Target, the bacterial co-chaperonin GroES: MAVKIRPLHDRILVKRISEEEKTKGGIIIPDTAKEKPQEGKVVAVGPGRTEDGKTIPVSVKPGDRILFGKYAGTEIKLDGEEHLILREDDVLGVIEG

Starting minibinder, 63 residues: SEEIARQIANIFADEMMTDIEEGLRNGLSEPQIMRRIAADMRELSRQFREVMAAEAAKEAAQQ

Structure prediction before any mutation:
Amino acid sequence: MAVKIRPLHDRILVKRISEEEKTKGGIIIPDTAKEKPQEGKVVAVGPGRTEDGKTIPVSVKPGDRILFGKYAGTEIKLDGEEHLILREDDVLGVIEG
Amino acid sequence: SEEIARQIANIFADEMMTDIEEGLRNGLSEPQIMRRIAADMRELSRQFREVMAAEAAKEAAQQ
């Protein structure tokens, strides 16, 4: 059966998109390791963070493509695939289009 | 395997820290924060028990 994680708080479950494509065809010039954002697809989102007893919903939704910081997140392997668990604040933006 | 167990432990630690940070920011007492931690750890344990079982079944099938 497929395994599904439901993130808590403002956590976001993401599948990383771009790392494998960089190694596919050849040589990587890693100077970009310094700060280049990563891309991922949102798989699931938590209910949001709590502020003053109120829940503030997460601003992204499943299916969104997002940019996030290279060093962000906690890795977890799910169903044989690498995922990341981010906090909402780790999200730099949503890719539209 | 050990890698998945380590990853899960990291997630537990991150959630515990989040509960502490949010609780303090929201003015919760220590007992209130500890109750939140306990609830979150119970829920994560339930979810990750399913993950570990699925991974074990998959590995056994793939031999």
């Amino acid at each position: 059966m497929a395994v599904k994680i439901r993130p808590l708080h403002d956590r976001i479950l993401v599948k990383r998109i771009s790392e494998e494509e960089k190694t596919k065809g050849g040589i990587i010039i890693p100077d970009t390791a310094k700060e280049k954002p990563q891309e991922g697809k949102v798989v699931a989102v938590g209910p949001g963070r709590t502020e003053d007893g109120k829940t503030i919903p997460v601003s992204v939704k499943p299916g969104d493509r997002i940019l996030f910081g290279k060093y962000a997140g906690t890795e977890i392997k799910l169903d044989g695939e690498e995922h990341l668990i981010l906090r909402e604040d780790d999200v730099l933006g949503v890719i539209e289009g | 395997s050990e890698e998945i167990a380590r990853q899960i432990a990291n997630i537990f630690a991150d959630e515990m820290m989040t509960d502490i940070e949010e609780g303090l920011r929201n003015g919760l007492s220590e007992p209130q924060i500890m109750r939140r931690i306990a609830a979150d750890m119970r829920e994560l344990s339930r979810q990750f028990r399913e993950v570990m079982a699925a991974e074990a079944a998959k590995e056994a099938a793939q031999q």

The site on GroES combines hydrophobic residues in loops (I5, L8) and strands (I76, L78, I85) with polar and charged ones, including R6, H9, R11, T74, D79 and R87. The binder meets it with two helices. Helix 1 reaches from target K77 past R11 and H9 to T50 and D52, while helix 2 lies along target L8, R6, I5 and D79. All structures and binding effects are predictions, not measurements, and may be mistaken. Each mutant is compared with the reference, the best design up to that point. Residues not labelled as GroES or target belong to the binder.

D14E+D40H makes the modelled interaction far weaker. In the reference, D14 on helix 1 hydrogen-bonds to target R11 and T74, while D40 on helix 2 rests against target L8 and hydrogen-bonds to target H9. The mutant cannot be placed reliably on GroES, so its new contacts are unknown.

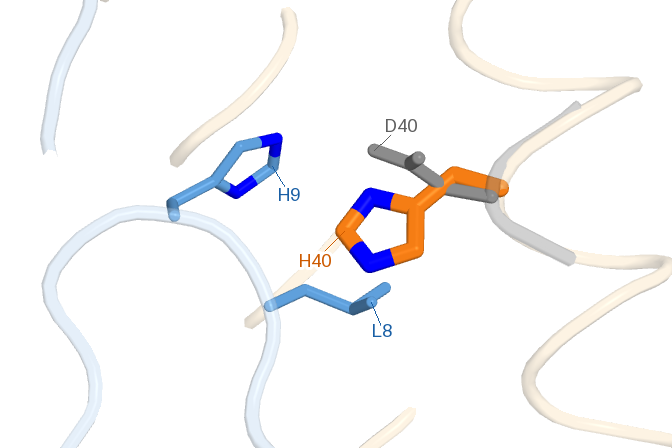
D40H overlaid on the reference pose near target L8 and H9, with the old side chain gray, the new one orange and target residues blue. In every panel, a dashed line is a polar contact in that particular model; the discussion ignores those that don't recur across predictions.

With E21R+E22H, the modelled interaction is much weaker and no dependable pose emerges. E21 on helix 1 forms a salt bridge with target R87, which arginine would probably repel. That cost may outweigh any relief from removing the acidic E22 near target D10.

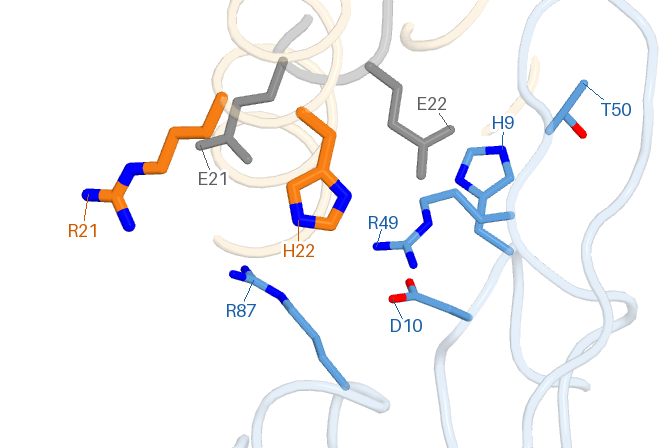
E21R and E22H with target H9, D10 and R87.

I8Y+T18M+D40E greatly weakens the modelled interaction, leaving the binding mode uncertain. I8 only grazes target I76, but T18 lies against target H9 and hydrogen-bonds to target R11. Methionine lacks the threonine hydroxyl, and the longer E40 may miss target H9, although these effects cannot be separated.

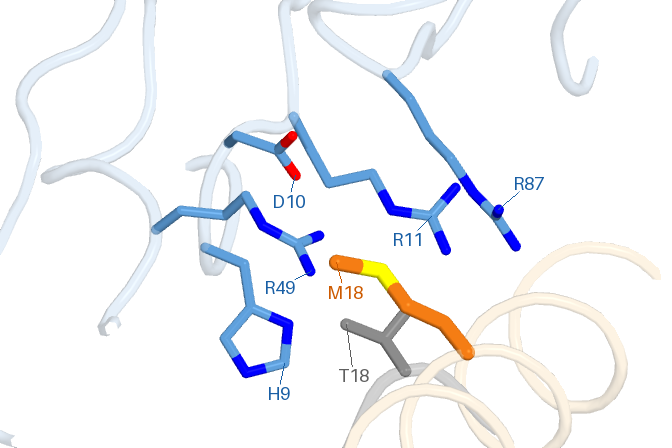
T18M with target H9, R11 and R87.

The modelled interaction falls sharply for Q7I+D40L+E55R, which has no trustworthy pose. All three original residues make hydrogen bonds: Q7 to the backbone of target K77, D40 to target H9, and E55 to the backbone of target D79. Isoleucine and leucine side chains cannot supply the first two.

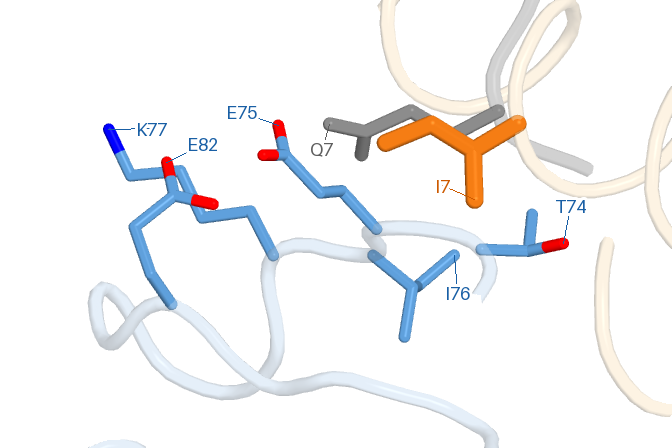
Q7I overlaid on the reference pose, beside target E75, I76 and K77.

I4T+E15N strengthens the modelled interaction and becomes the reference. Position 4 stays marginal, brushing target I76 instead of K77. E15 has a salt bridge with target R11 and a hydrogen bond to target H9, whereas the shorter, neutral N15 sits against target L8. Since polar bonds are lost, the contacts do not readily explain the gain.

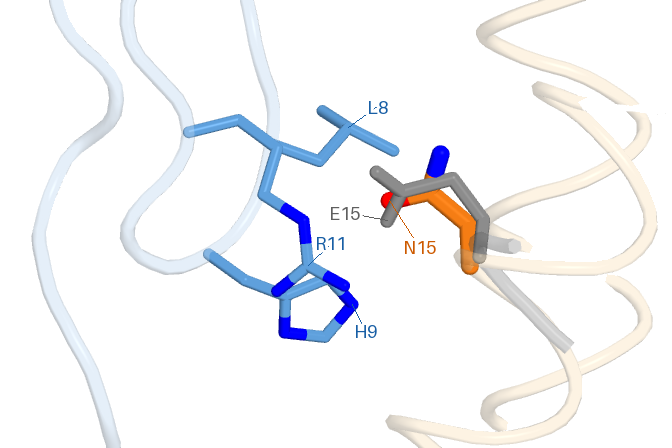
E15N with target L8, H9 and R11.

D40T+Q47L, both on helix 2, gives a far weaker modelled interaction without a settled pose. Q47 lies along target R6 and hydrogen-bonds to its backbone, a bond that a leucine side chain cannot make. Threonine may also fail to reproduce the link from D40 to target H9.

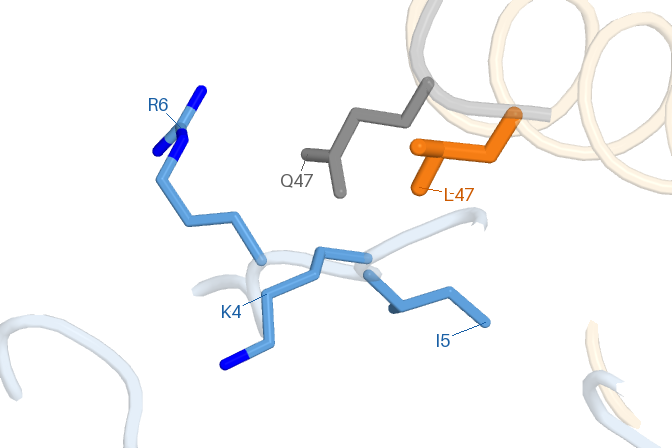
Q47L with target K4, I5 and R6.

For I11N+K58N, the modelled interaction is much weaker and the placement unreliable. I11 covers target I76 and I85, so asparagine would put a polar amide against a hydrophobic surface. K58N also removes the charge that pairs with target D79.

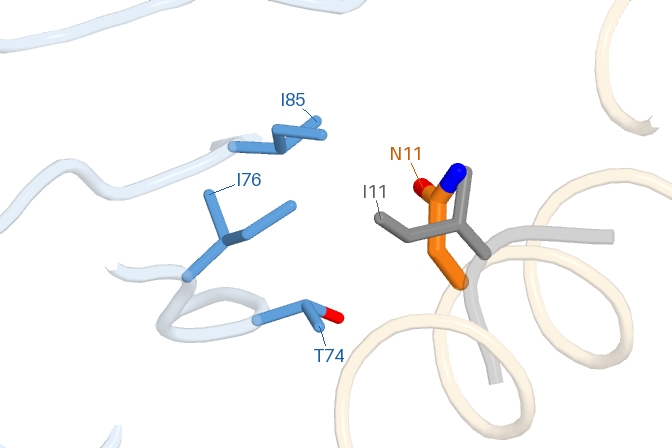
I11N with target T74, I76 and I85.

N10D+D40P+E55F weakens the modelled interaction severely, and no clear pose is found. N10 only skims target T74, but D40 and E55 hydrogen-bond to target H9 and D79, respectively. Neither replacement has a polar side chain, and proline probably distorts helix 2 as well.

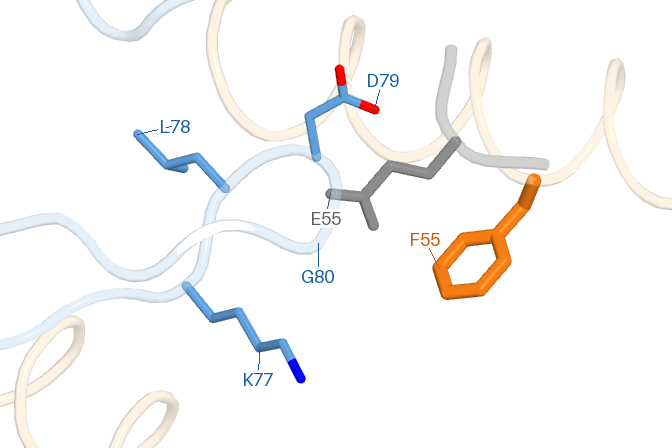
E55F overlaid on the reference pose, near target L78 and D79.

The modelled interaction gets stronger with I8W+F12M, and both mutations are carried forward. Where I8 hardly reaches target I76, the large indole of W8 packs against both target I5 and I76. F48 gives up those same partners, while D14 gains a backbone hydrogen bond with target R11. Position 12 makes no lasting contact before or after, so better hydrophobic coverage by W8 is a plausible explanation, though it is not tested alone.

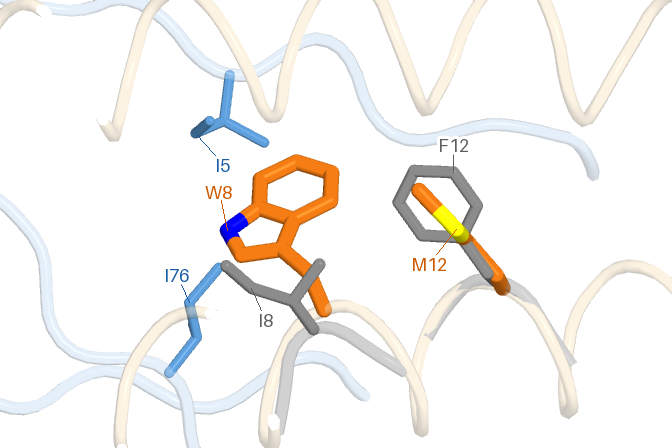
I8W and F12M with target I5 and I76.

R25Y+Q47K leaves the modelled interaction far weaker and the pose unresolved. R25 has no stable partner in this reference, which points tentatively to position 47. Lysine there replaces a backbone-binding amide with a positive charge beside target R6.

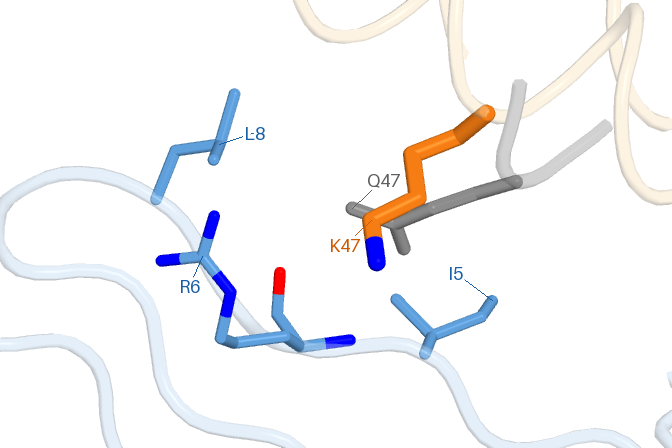
Q47K with target I5, R6 and L8.

E3T+D14Y makes the modelled interaction weaker. Helix 1 loses the salt bridges from E3 to target K77 and from D14 to target R11 and R87. T3 finds no steady partner, Y14 leans on target G73 and T74, and the binder shifts, with W8 losing target I76. The new packing apparently does not make up for the lost charge pairing.

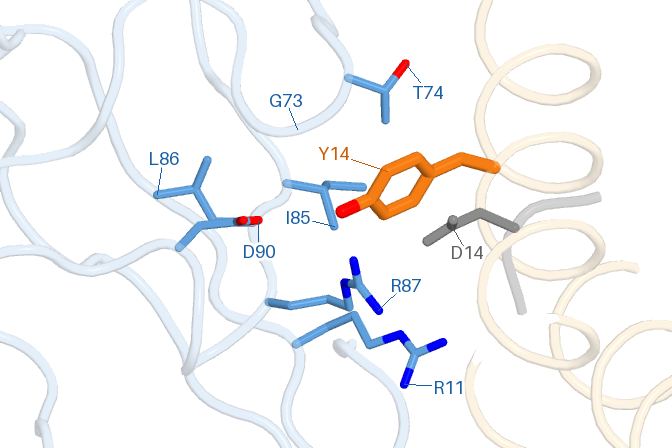
D14Y with target R11, G73, T74 and R87.

N10A+E50A yields a stronger modelled interaction and is the new reference. Both positions remain at the fringe, 10 near target T74 and 50 near target V3, while I11 trades target I85 for T74. The contacts offer little explanation, but alanine favors helices and may stabilize the binder.

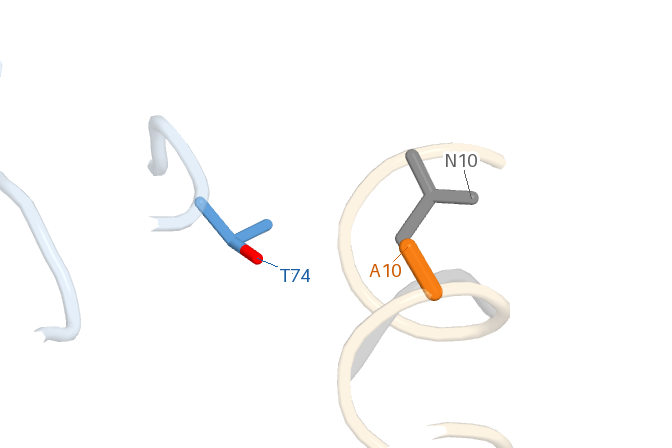
N10A beside target T74.

With E43R+K58A, the modelled interaction gets far weaker. E43 forms a salt bridge with target R6, whereas R43, presumably repelled, merely brushes target L8. A58 loses the hydrogen bond to the backbone of target D79, so helix 2 is deprived of two polar anchors at once.

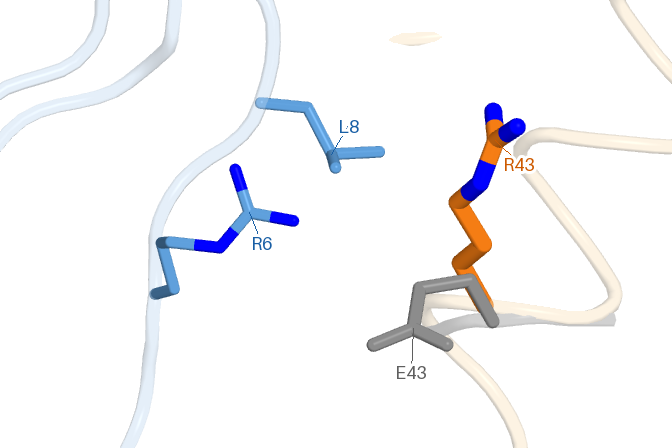
E43R with target R6 and L8.

Q7L+T18N sharply weakens the modelled interaction, and the mutant cannot be positioned with confidence. Q7 lies across target E75 and I76 and bonds to the backbone of target K77; leucine could mimic only the packing. Asparagine remains polar but may fit less well than T18 against target H9 and R11.

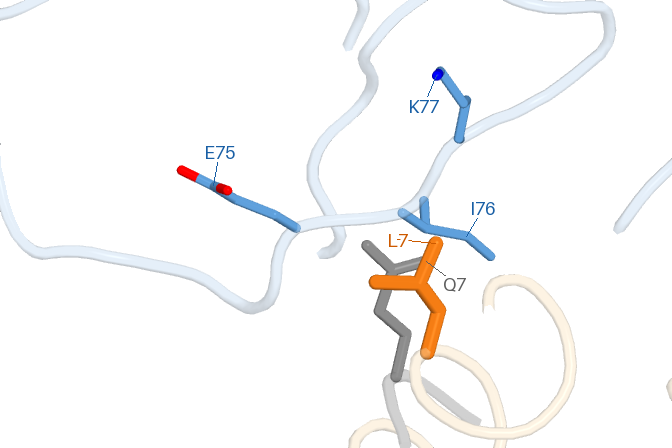
Q7L with target E75, I76 and K77.

N15Y+Q47R produces a much weaker modelled interaction. Y15 packs against target L8, H9 and R11, which N15 only grazes, and bonds to the backbone of target L8. R47 keeps the bond to the backbone of target R6 but now rests on target L8. Meanwhile, T18 and D19 lose target H9, and E22 loses its bond to target T50. The bulkier residues may gain contacts at the expense of the surrounding polar network.

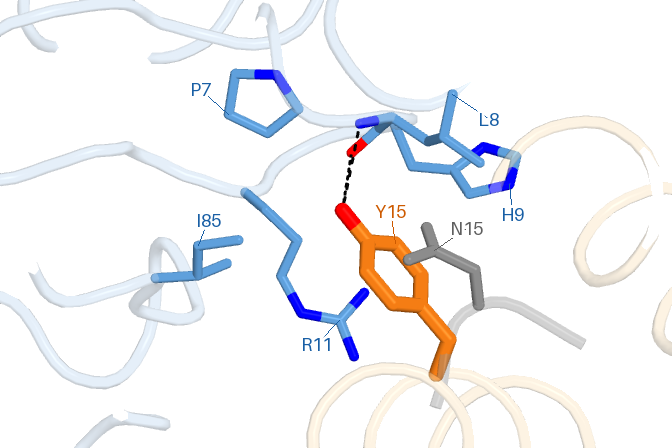
N15Y with target L8, H9 and R11.

The modelled interaction is weaker for Q7I+N15L+R25E. I7 retains target I76 but loses the backbone bond to target K77, and E25 forfeits the salt bridge that R25 makes with target E51 in this reference. L15 settles against target L8 and H9, while D40 loses its bond to the latter. Added hydrophobic contact seems a poor exchange for these polar links.

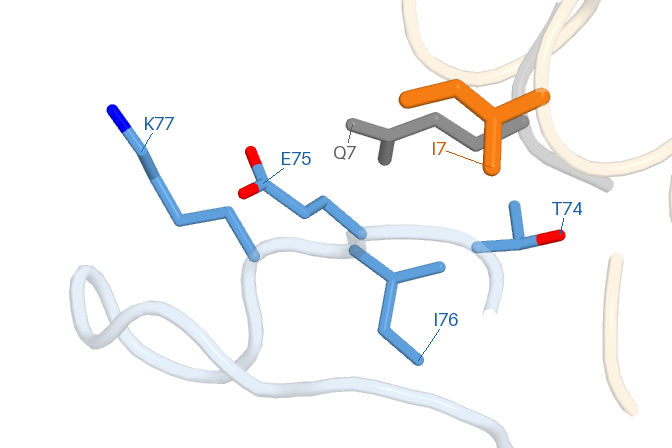
Q7I with target E75, I76 and K77.

E30R+A39R+S45M strengthens the modelled interaction and is kept. None of these helix 2 positions touches GroES consistently, before or after. Elsewhere, N15 now packs against target H9 and V51 against target L78. The effect is probably indirect and cannot be assigned to any one mutation.

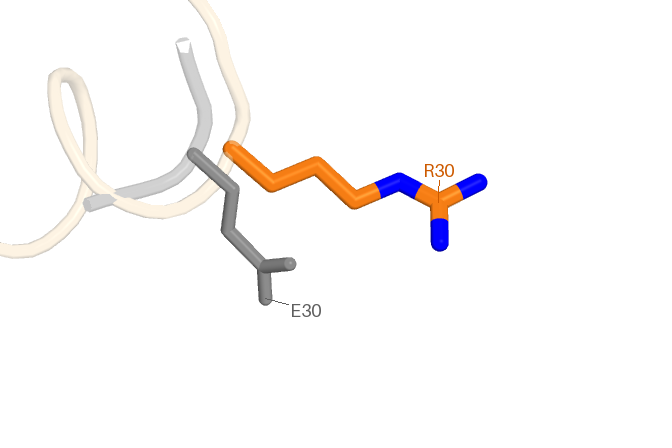
E30R, with no target residue close enough to be drawn.

This mutant is the best design overall, carrying I4T+I8W+N10A+F12M+E15N+E30R+A39R+S45M+E50A. Its interface is confidently predicted, and its modelled interaction is far stronger than that of the starting design.

Final sequence: SEETARQWAAIMADNMMTDIEEGLRNGLSRPQIMRRIARDMRELMRQFRAVMAAEAAKEAAQQ

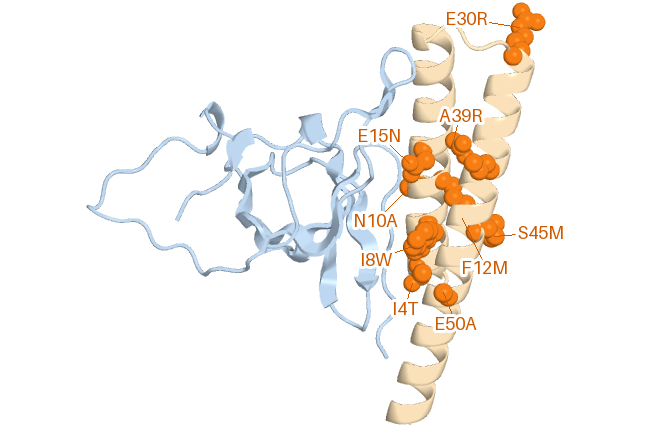
The whole final complex, with GroES pale blue, the binder pale orange and side chains that differ from the start as orange spheres.

Against GroES, the predictions favor hydrophobic packing framed by specific polar contacts. The packing comes from a large aromatic at position 8, over target I5 and I76, and from aliphatic I11, L44 and V51 on target T74, L8 and L78, respectively. Charges are complementary: D14 faces target R11 and R87, E43 faces target R6, and K58 faces target D79. The amides Q7, N26 and Q47 bond to the target backbone, while compact polar N15, T18, D19 and D40 surround target H9.

The predictions disfavor hydrophobic replacements for Q7 or Q47, positive charges beside target R6 or R87, tyrosine at 14 or 15, and every tested substitution of D40, although each of these is seen only alongside other mutations. The predicted gains come mostly from changing positions with little or no initial contact, leaving the main polar anchors in place.